# Fitting a nanobody to the strands and loops of a DUF6795 protein

The site on this target, a DUF6795 domain-containing protein from Thalassolituus, is chemically mixed. Aliphatic and aromatic side chains lie among asparagines and glutamines, with acidic residues in nearby loops. A binder has to cover the greasy parts without stripping water from polar groups it cannot pair with. All structures and outcomes here come from computation, not experiment.

The target sequence is: MFGFGNKSEERHVTSSPIEGRIFENGIPVSNARIVRKVRSNINQDWVLEEFKTDDNGYFNLPIKEEVYSLGLTQFVSATQIDIEINGQLVNFWYSNNSRGHLYSEFGGAALENLICELTNEEIIINGDGYGILTKCLWSNMPKTSDTTDN

The starting nanobody is: QVQLQESGGGLVQAGGSLRLSCAASGRGVSRLSIGWFRQAPGKEREFVATVTWSSGSTVYADFVKGRFTLSRDNAKNMVYLQMNSLKPEDTAVYYCGATPWSGVSNQEVGYHYWGQGTQVTVSS

Numbering is sequential along each chain and follows no antibody scheme. Initially, the binder's CDR3 stretches from target R39 and V76 across Y94 to L133, while CDR1 meets target I124 and N126. Each round mutates the best binder so far, called the reference, and is compared with it.

## CDR1 and CDR3 around target Y94 and I124

In round 1, G28L in CDR1 and H112R in CDR3 together increase the binder's predicted affinity. Glycine only grazes target I124, whereas leucine packs against it and E122. Arginine keeps histidine's contacts with target Y94 and L133, adding a hydrogen bond to N91 and a salt bridge to E122. Some hydrogen bonds from binder R31 and V109 are lost. Either the added packing or the charge pairing could explain the gain, and both mutations enter the reference.

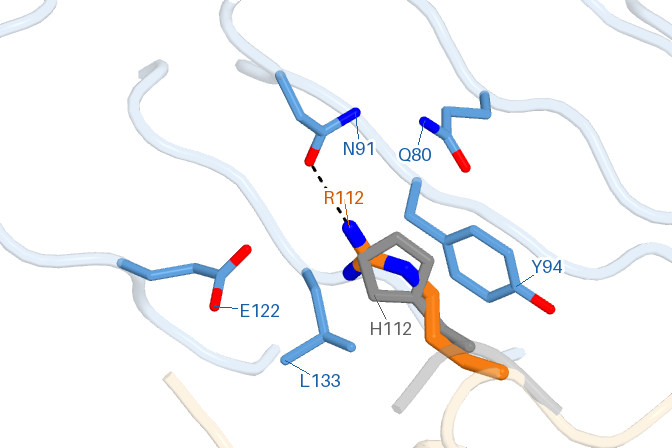
H112R is shown with the old side chain gray, the new one orange, and target residues including N91, Y94 and E122 blue. Each close-up shows one of several predicted models, with close polar atoms joined by dashes; a bond that most other predictions lack is treated as absent in the text.

Round 2 tries P100D and R112L in CDR3, and the verdict is a large predicted loss. In the reference, proline rests on target Y94, G131 and L133, and arginine pairs with target N91 and E122. The variant cannot be placed reliably, so its contacts are unknown. A carboxylate on nonpolar surface and the removal of arginine's polar bonds are both plausible costs.

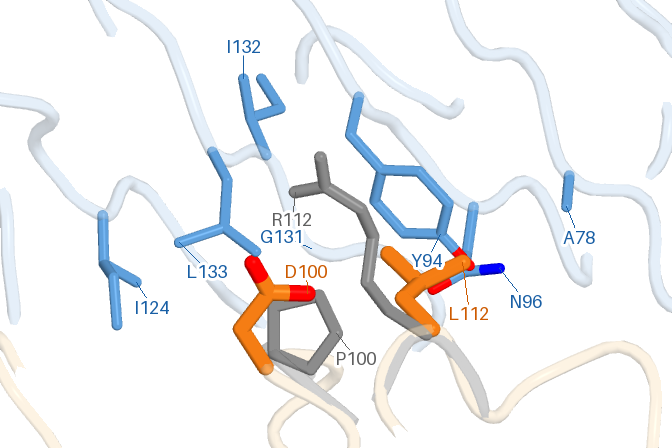
P100D and R112L are laid onto the reference pose near target Y94, G131 and L133.

Carrying P100V and W101M, the round 3 binder is expected to attach more firmly. Valine retains target Y94, G131 and the backbone hydrogen bond to N126, exchanging L133 for I124. Methionine keeps tryptophan's contacts with target N96 and Y130 but leaves V76 and S98, and binder R112 loses its salt bridge. These contacts do not readily explain the gain. Both mutations are carried forward.

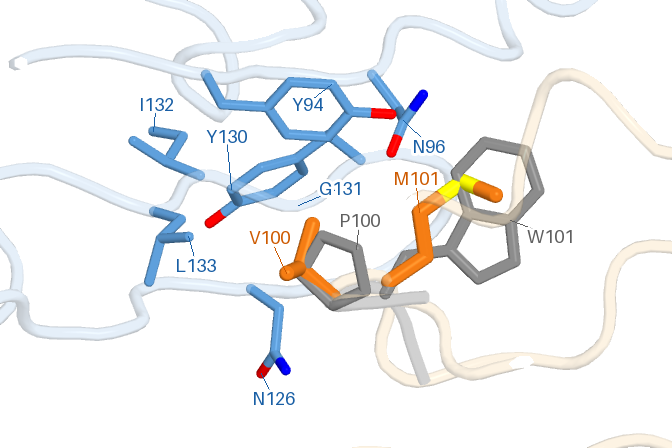
P100V and W101M appear with target Y94, N96, N126 and Y130.

In round 4, R31K, V100I and R112H leave predicted affinity about the same. Lysine stays on target I124 and meets T147, but lacks arginine's hydrogen bond to the I124 backbone and its salt bridge to D149. Isoleucine adds target I132 and L133, while histidine retains only Y94. Gains and losses may cancel, or each may be small. The reference stands.

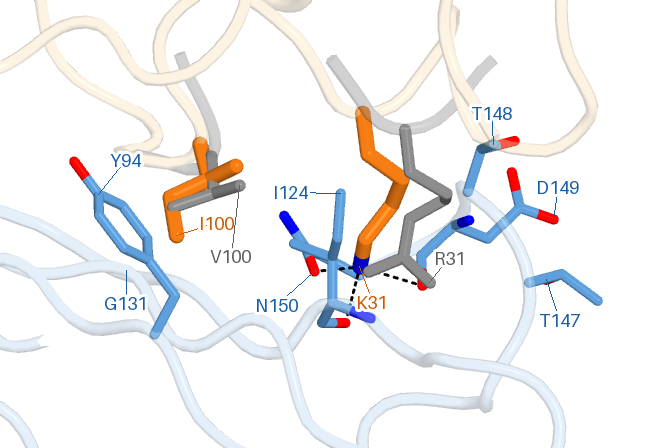
V100I and R31K appear with target Y94, I124, T147 and D149.

For round 5, with R31E, S55D and V100E, the prediction is a large loss. Binder E31 loses the salt bridge to target D149 and only brushes I124 and N126, while position 55 in CDR2 has no steady partner before or after. Binder E100 keeps valine's contacts and adds target I132 and L133, but these largely nonpolar neighbours probably cannot repay the cost of dehydrating a charge. Repulsion between binder E31 and target D149 may contribute.

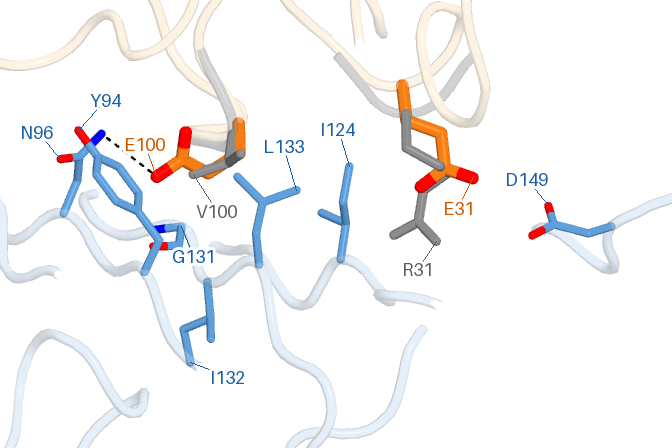
V100E and R31E appear with target Y94, I124, L133 and D149.

## The rim near target E121, N126 and V76

With R31K and S102K, the round 6 binder is expected to hold about as firmly as the reference. Binder K31 keeps only the packing on target I124. In CDR3, K102 lies against target N126 and G127 but lacks serine's hydrogen bond to the G127 backbone. The lost polar bonds seem to be worth little, perhaps because water competes for them.

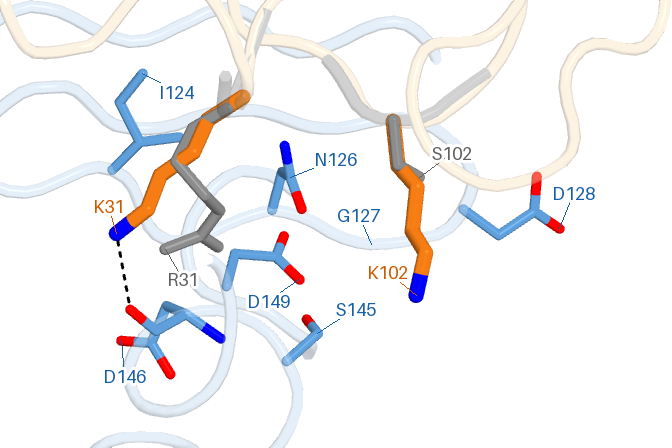
S102K and R31K are drawn beside target I124, N126, G127 and D149.

Within CDR1, the round 7 mutations R27T and R31M do not appreciably alter predicted affinity. Threonine gives up a salt bridge to target E121 and a hydrogen bond to the E122 backbone. Methionine preserves packing on target I124 without arginine's polar bonds. Neither arginine appears essential, despite the acidic surroundings.

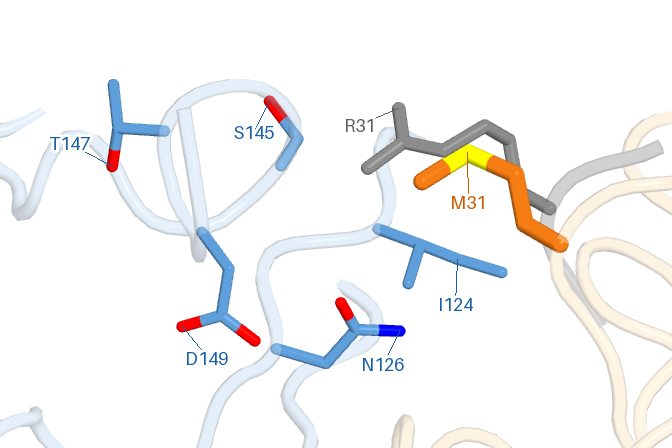
R31M is drawn beside target I124, N126 and D149.

Round 8 pairs S55H with S105D, and the computed verdict is neutral. Binder position 55 still finds no lasting partner, and position 105 in CDR3 skims target V76 as either serine or aspartate. Residues so little engaged can presumably stay solvated.

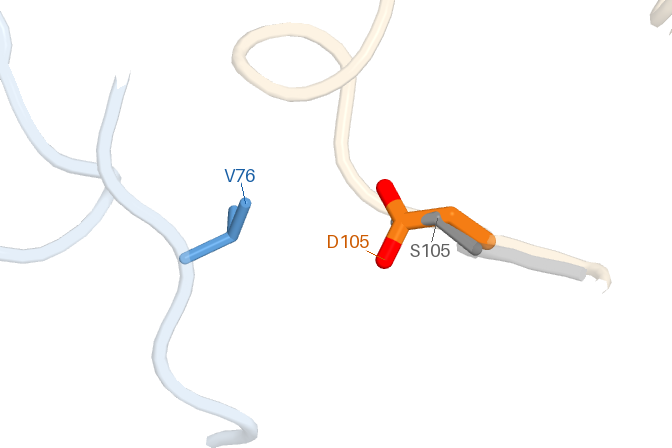
S105D is drawn beside target V76.

Carrying S55P and S102D, the round 9 binder is predicted to attach with much the same firmness. Proline, like serine, makes no steady contact. Aspartate lies on target N126 and G127, and a backbone-to-backbone hydrogen bond with Y130 replaces the bond to G127. Binder position 102 thus seems to accept either charge. None of these rim mutations is kept.

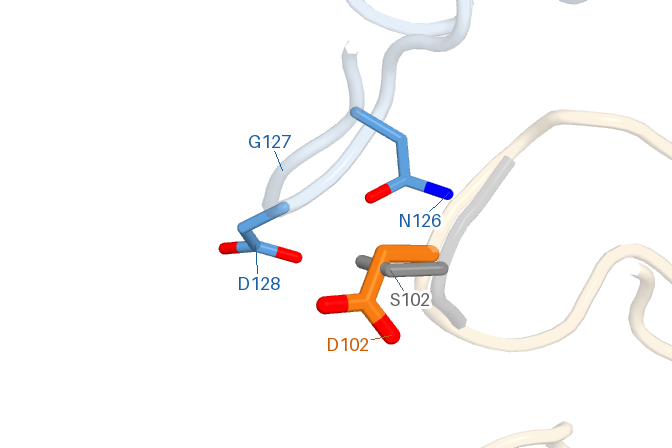
S102D is drawn beside target N126, G127 and D128.

## From the target's N41 loop across its strands

In round 10, R31Y, V109W and G110A decrease predicted affinity. Binder V109 nestles among target R39, S40, N41, Q44, V76 and S77. Tryptophan packs on just the first three, although the residue gains hydrogen bonds to target Y94 and the V76 backbone. Alanine makes only glancing contact, and tyrosine lies on target I124 and T148 without arginine's polar bonds. Since binder position 31 has been tolerant, excess bulk at 109 is a reasonable suspect, though it is not isolated.

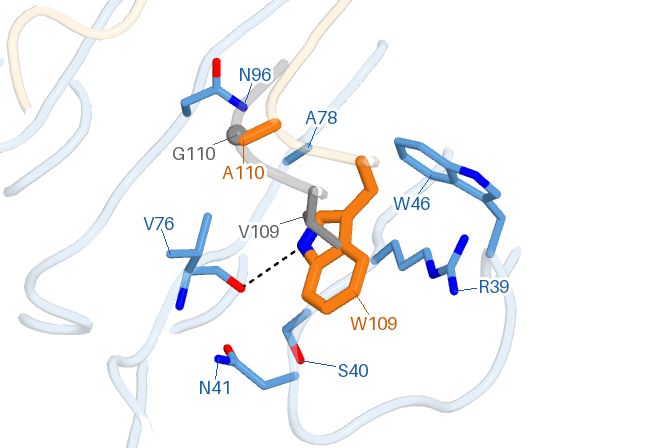
V109W and G110A are shown with target R39, N41, V76 and N96.

Round 11 tests R31F and Q107H, and the prediction is neutral. Binder F31 exchanges target I124 and D149 for packing on D146 and a backbone hydrogen bond to N126. In CDR3, histidine bonds to target Q44 where glutamine bonds to N41. These look like roughly even trades, and neither is kept.

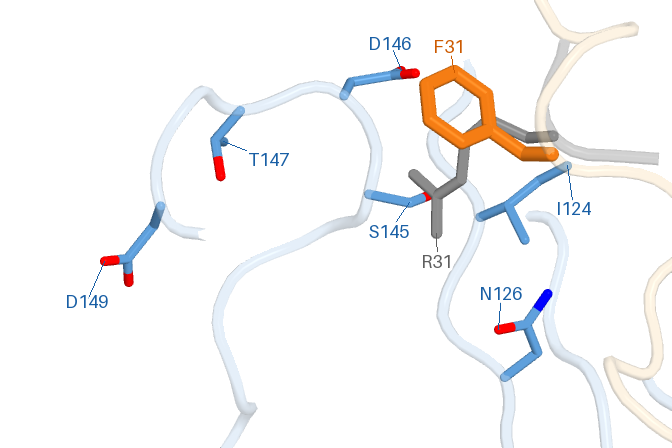
R31F is shown with target I124, N126, D146 and D149.

With only V100I and R112H, the round 12 binder is expected to attach about as firmly as the reference. As in round 4, isoleucine adds target I132 and L133, while histidine lets go of N91 and L133. The two variants differ only by R31K, so that mutation appears to matter little. The reference is unchanged.

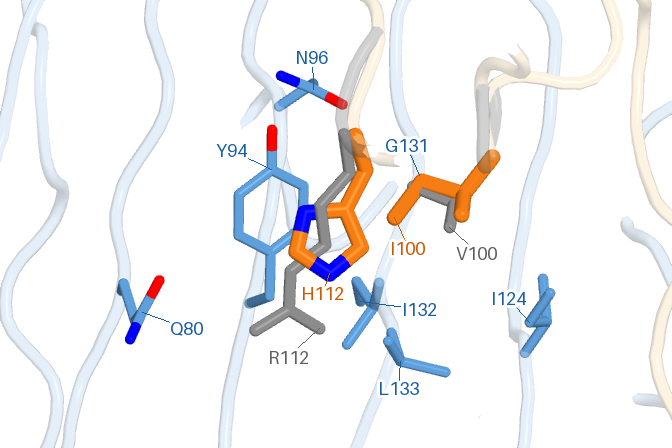
V100I and R112H are shown with target Y94, I124, I132 and L133.

In round 13, L28F, V100H and G110N lower the modelled affinity. Binder F28 adds target I123 and a backbone hydrogen bond to D149. Histidine extends valine's packing and bonds to target N96 and the G131 backbone, and asparagine also bonds to N96, which glycine only grazes. Meanwhile, binder Q107 loses target N41. The richer contacts do not explain the loss, though burying polar groups may cost more than their bonds return.

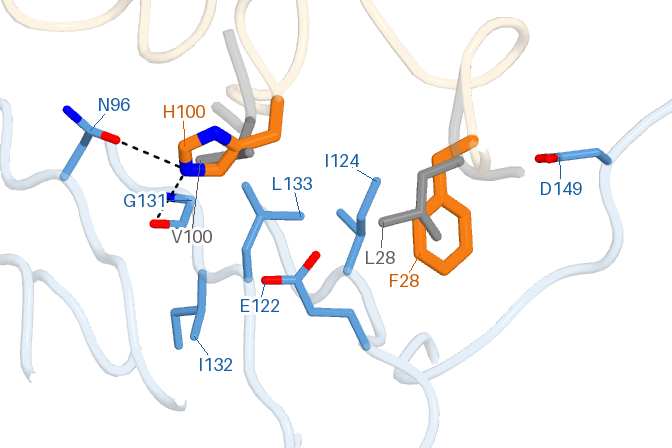
V100H and L28F are shown with target N96, E122, I124 and G131.

## CDR2, and CDR3 around target V76 and N96

Round 14 combines W53A, S57A and G110L, and the verdict is a predicted gain. Neither CDR2 position has a steady target contact before or after. Leucine packs against target V76 and N96, which glycine hardly reaches. Binder R112 also gains a hydrogen bond to target Q80, while binder Q107 loses target N41. Filling the space beside target V76 with a hydrophobic group is the likeliest explanation, but the alanines could act indirectly. All three join the reference.

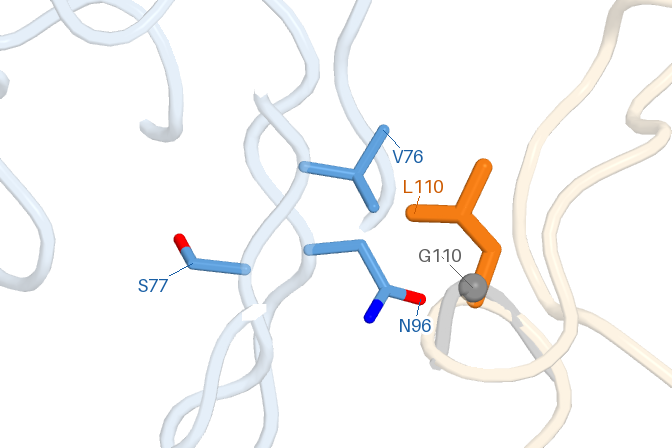
G110L appears with target V76, S77 and N96.

Carrying S54R, S55D and V109I, the round 15 binder is expected to hold about equally well. Binder position 54 loses a faint touch on target T147 to D149, and 55 remains unengaged. Isoleucine keeps target R39, S40, N41 and V76 but drops Q44 and S77. This spot apparently tolerates a slightly larger branched side chain, and the reference stands.

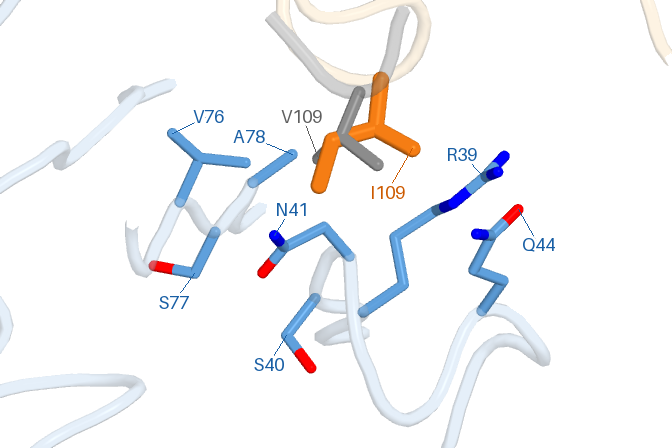
V109I appears with target R39, S40, N41 and V76.

Within CDR3, the round 16 mutations V100T and L110F sharply decrease predicted affinity. Threonine keeps target I124, G131 and the backbone bond to N126 but loses Y94. Phenylalanine stays on target V76 and trades N96 for Q74 and S98. Threonine is shaped like valine, with a hydroxyl replacing a methyl, so polarity may be the trouble, although the ring could also fit poorly.

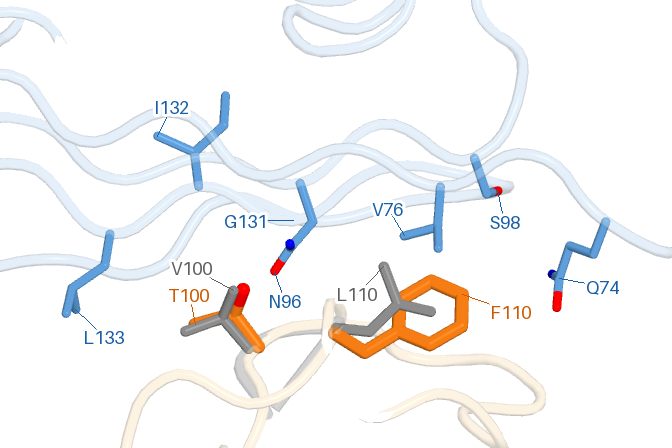
V100T and L110F appear with target Q74, V76, N96 and G131.

Round 17 brings R27G and V100P, with a neutral computed result. Glycine gives up target E121 and E122, echoing round 7. Proline retains target Y94, G131 and the backbone bond to N126, and exchanges I124 for N96, I132 and L133. Proline seems about as suitable as valine, which cautions against crediting round 3 to valine alone. Neither mutation is kept.

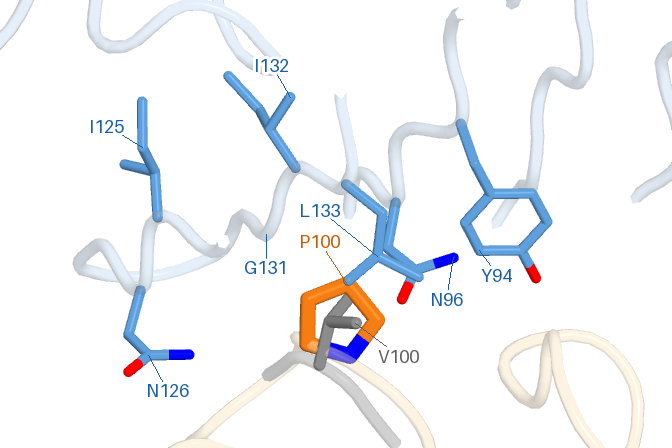
V100P appears with target Y94, N96, N126 and L133.

With L110F and Y111I, the round 18 binder is predicted to attach about as firmly as the reference, which stays in place. Here phenylalanine keeps target V76 and N96, adding N97, S98 and a backbone hydrogen bond to N96. Binder position 111 only grazes target R39 and Y94 either way. The ring can apparently be accommodated, which shifts suspicion in round 16 toward V100T or the pairing itself.

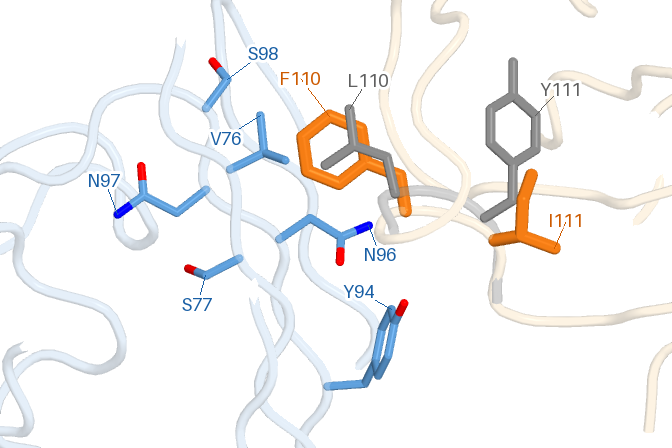
L110F and Y111I appear with target V76, Y94, N96 and S98.

## The whole interface

The best design is the one from round 14, carrying G28L, W53A, S57A, P100V, W101M, G110L and H112R. It is predicted to bind far better than the starting nanobody, and its interface is modelled with confidence.

Its sequence is: QVQLQESGGGLVQAGGSLRLSCAASGRLVSRLSIGWFRQAPGKEREFVATVTASSGATVYADFVKGRFTLSRDNAKNMVYLQMNSLKPEDTAVYYCGATVMSGVSNQEVLYRYWGQGTQVTVSS

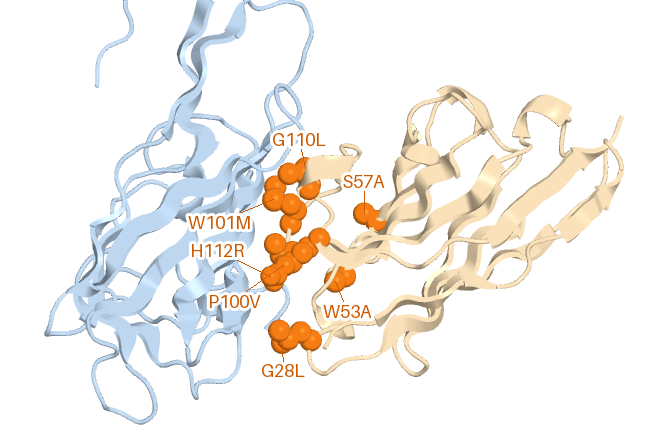
The final complex shows the target in pale blue and the binder in pale orange, with side chains that differ from the start as orange spheres.

The predictions favor a CDR3 built around nonpolar side chains. Binder position 100 sits on target Y94 and G131 with its backbone bonded to N126, and suits valine, proline or isoleucine. Position 109 suits valine or isoleucine against target R39 to N41 and V76. Leucine at 110 covers target V76 and N96, where phenylalanine offers no evident advantage. Binder L28 on target E122 and I124, binder M101 on target N96 and Y130, and binder R112 bonded to target Q80 and N91 all belong to improving combinations, though none is tested alone.

Binder positions 27, 31, 55, 102 and 105 appear permissive, and the CDR1 salt bridges seem dispensable. What the predictions disfavor most consistently is a charged or polar side chain at binder position 100: aspartate, glutamate, histidine and threonine all occur in poorer variants, always alongside other mutations. Tryptophan at 109 is also suspect. On this surface, the modelled preference is for well-fitted hydrophobic packing at the centre, with polar groups placed where they have a partner or can remain in water.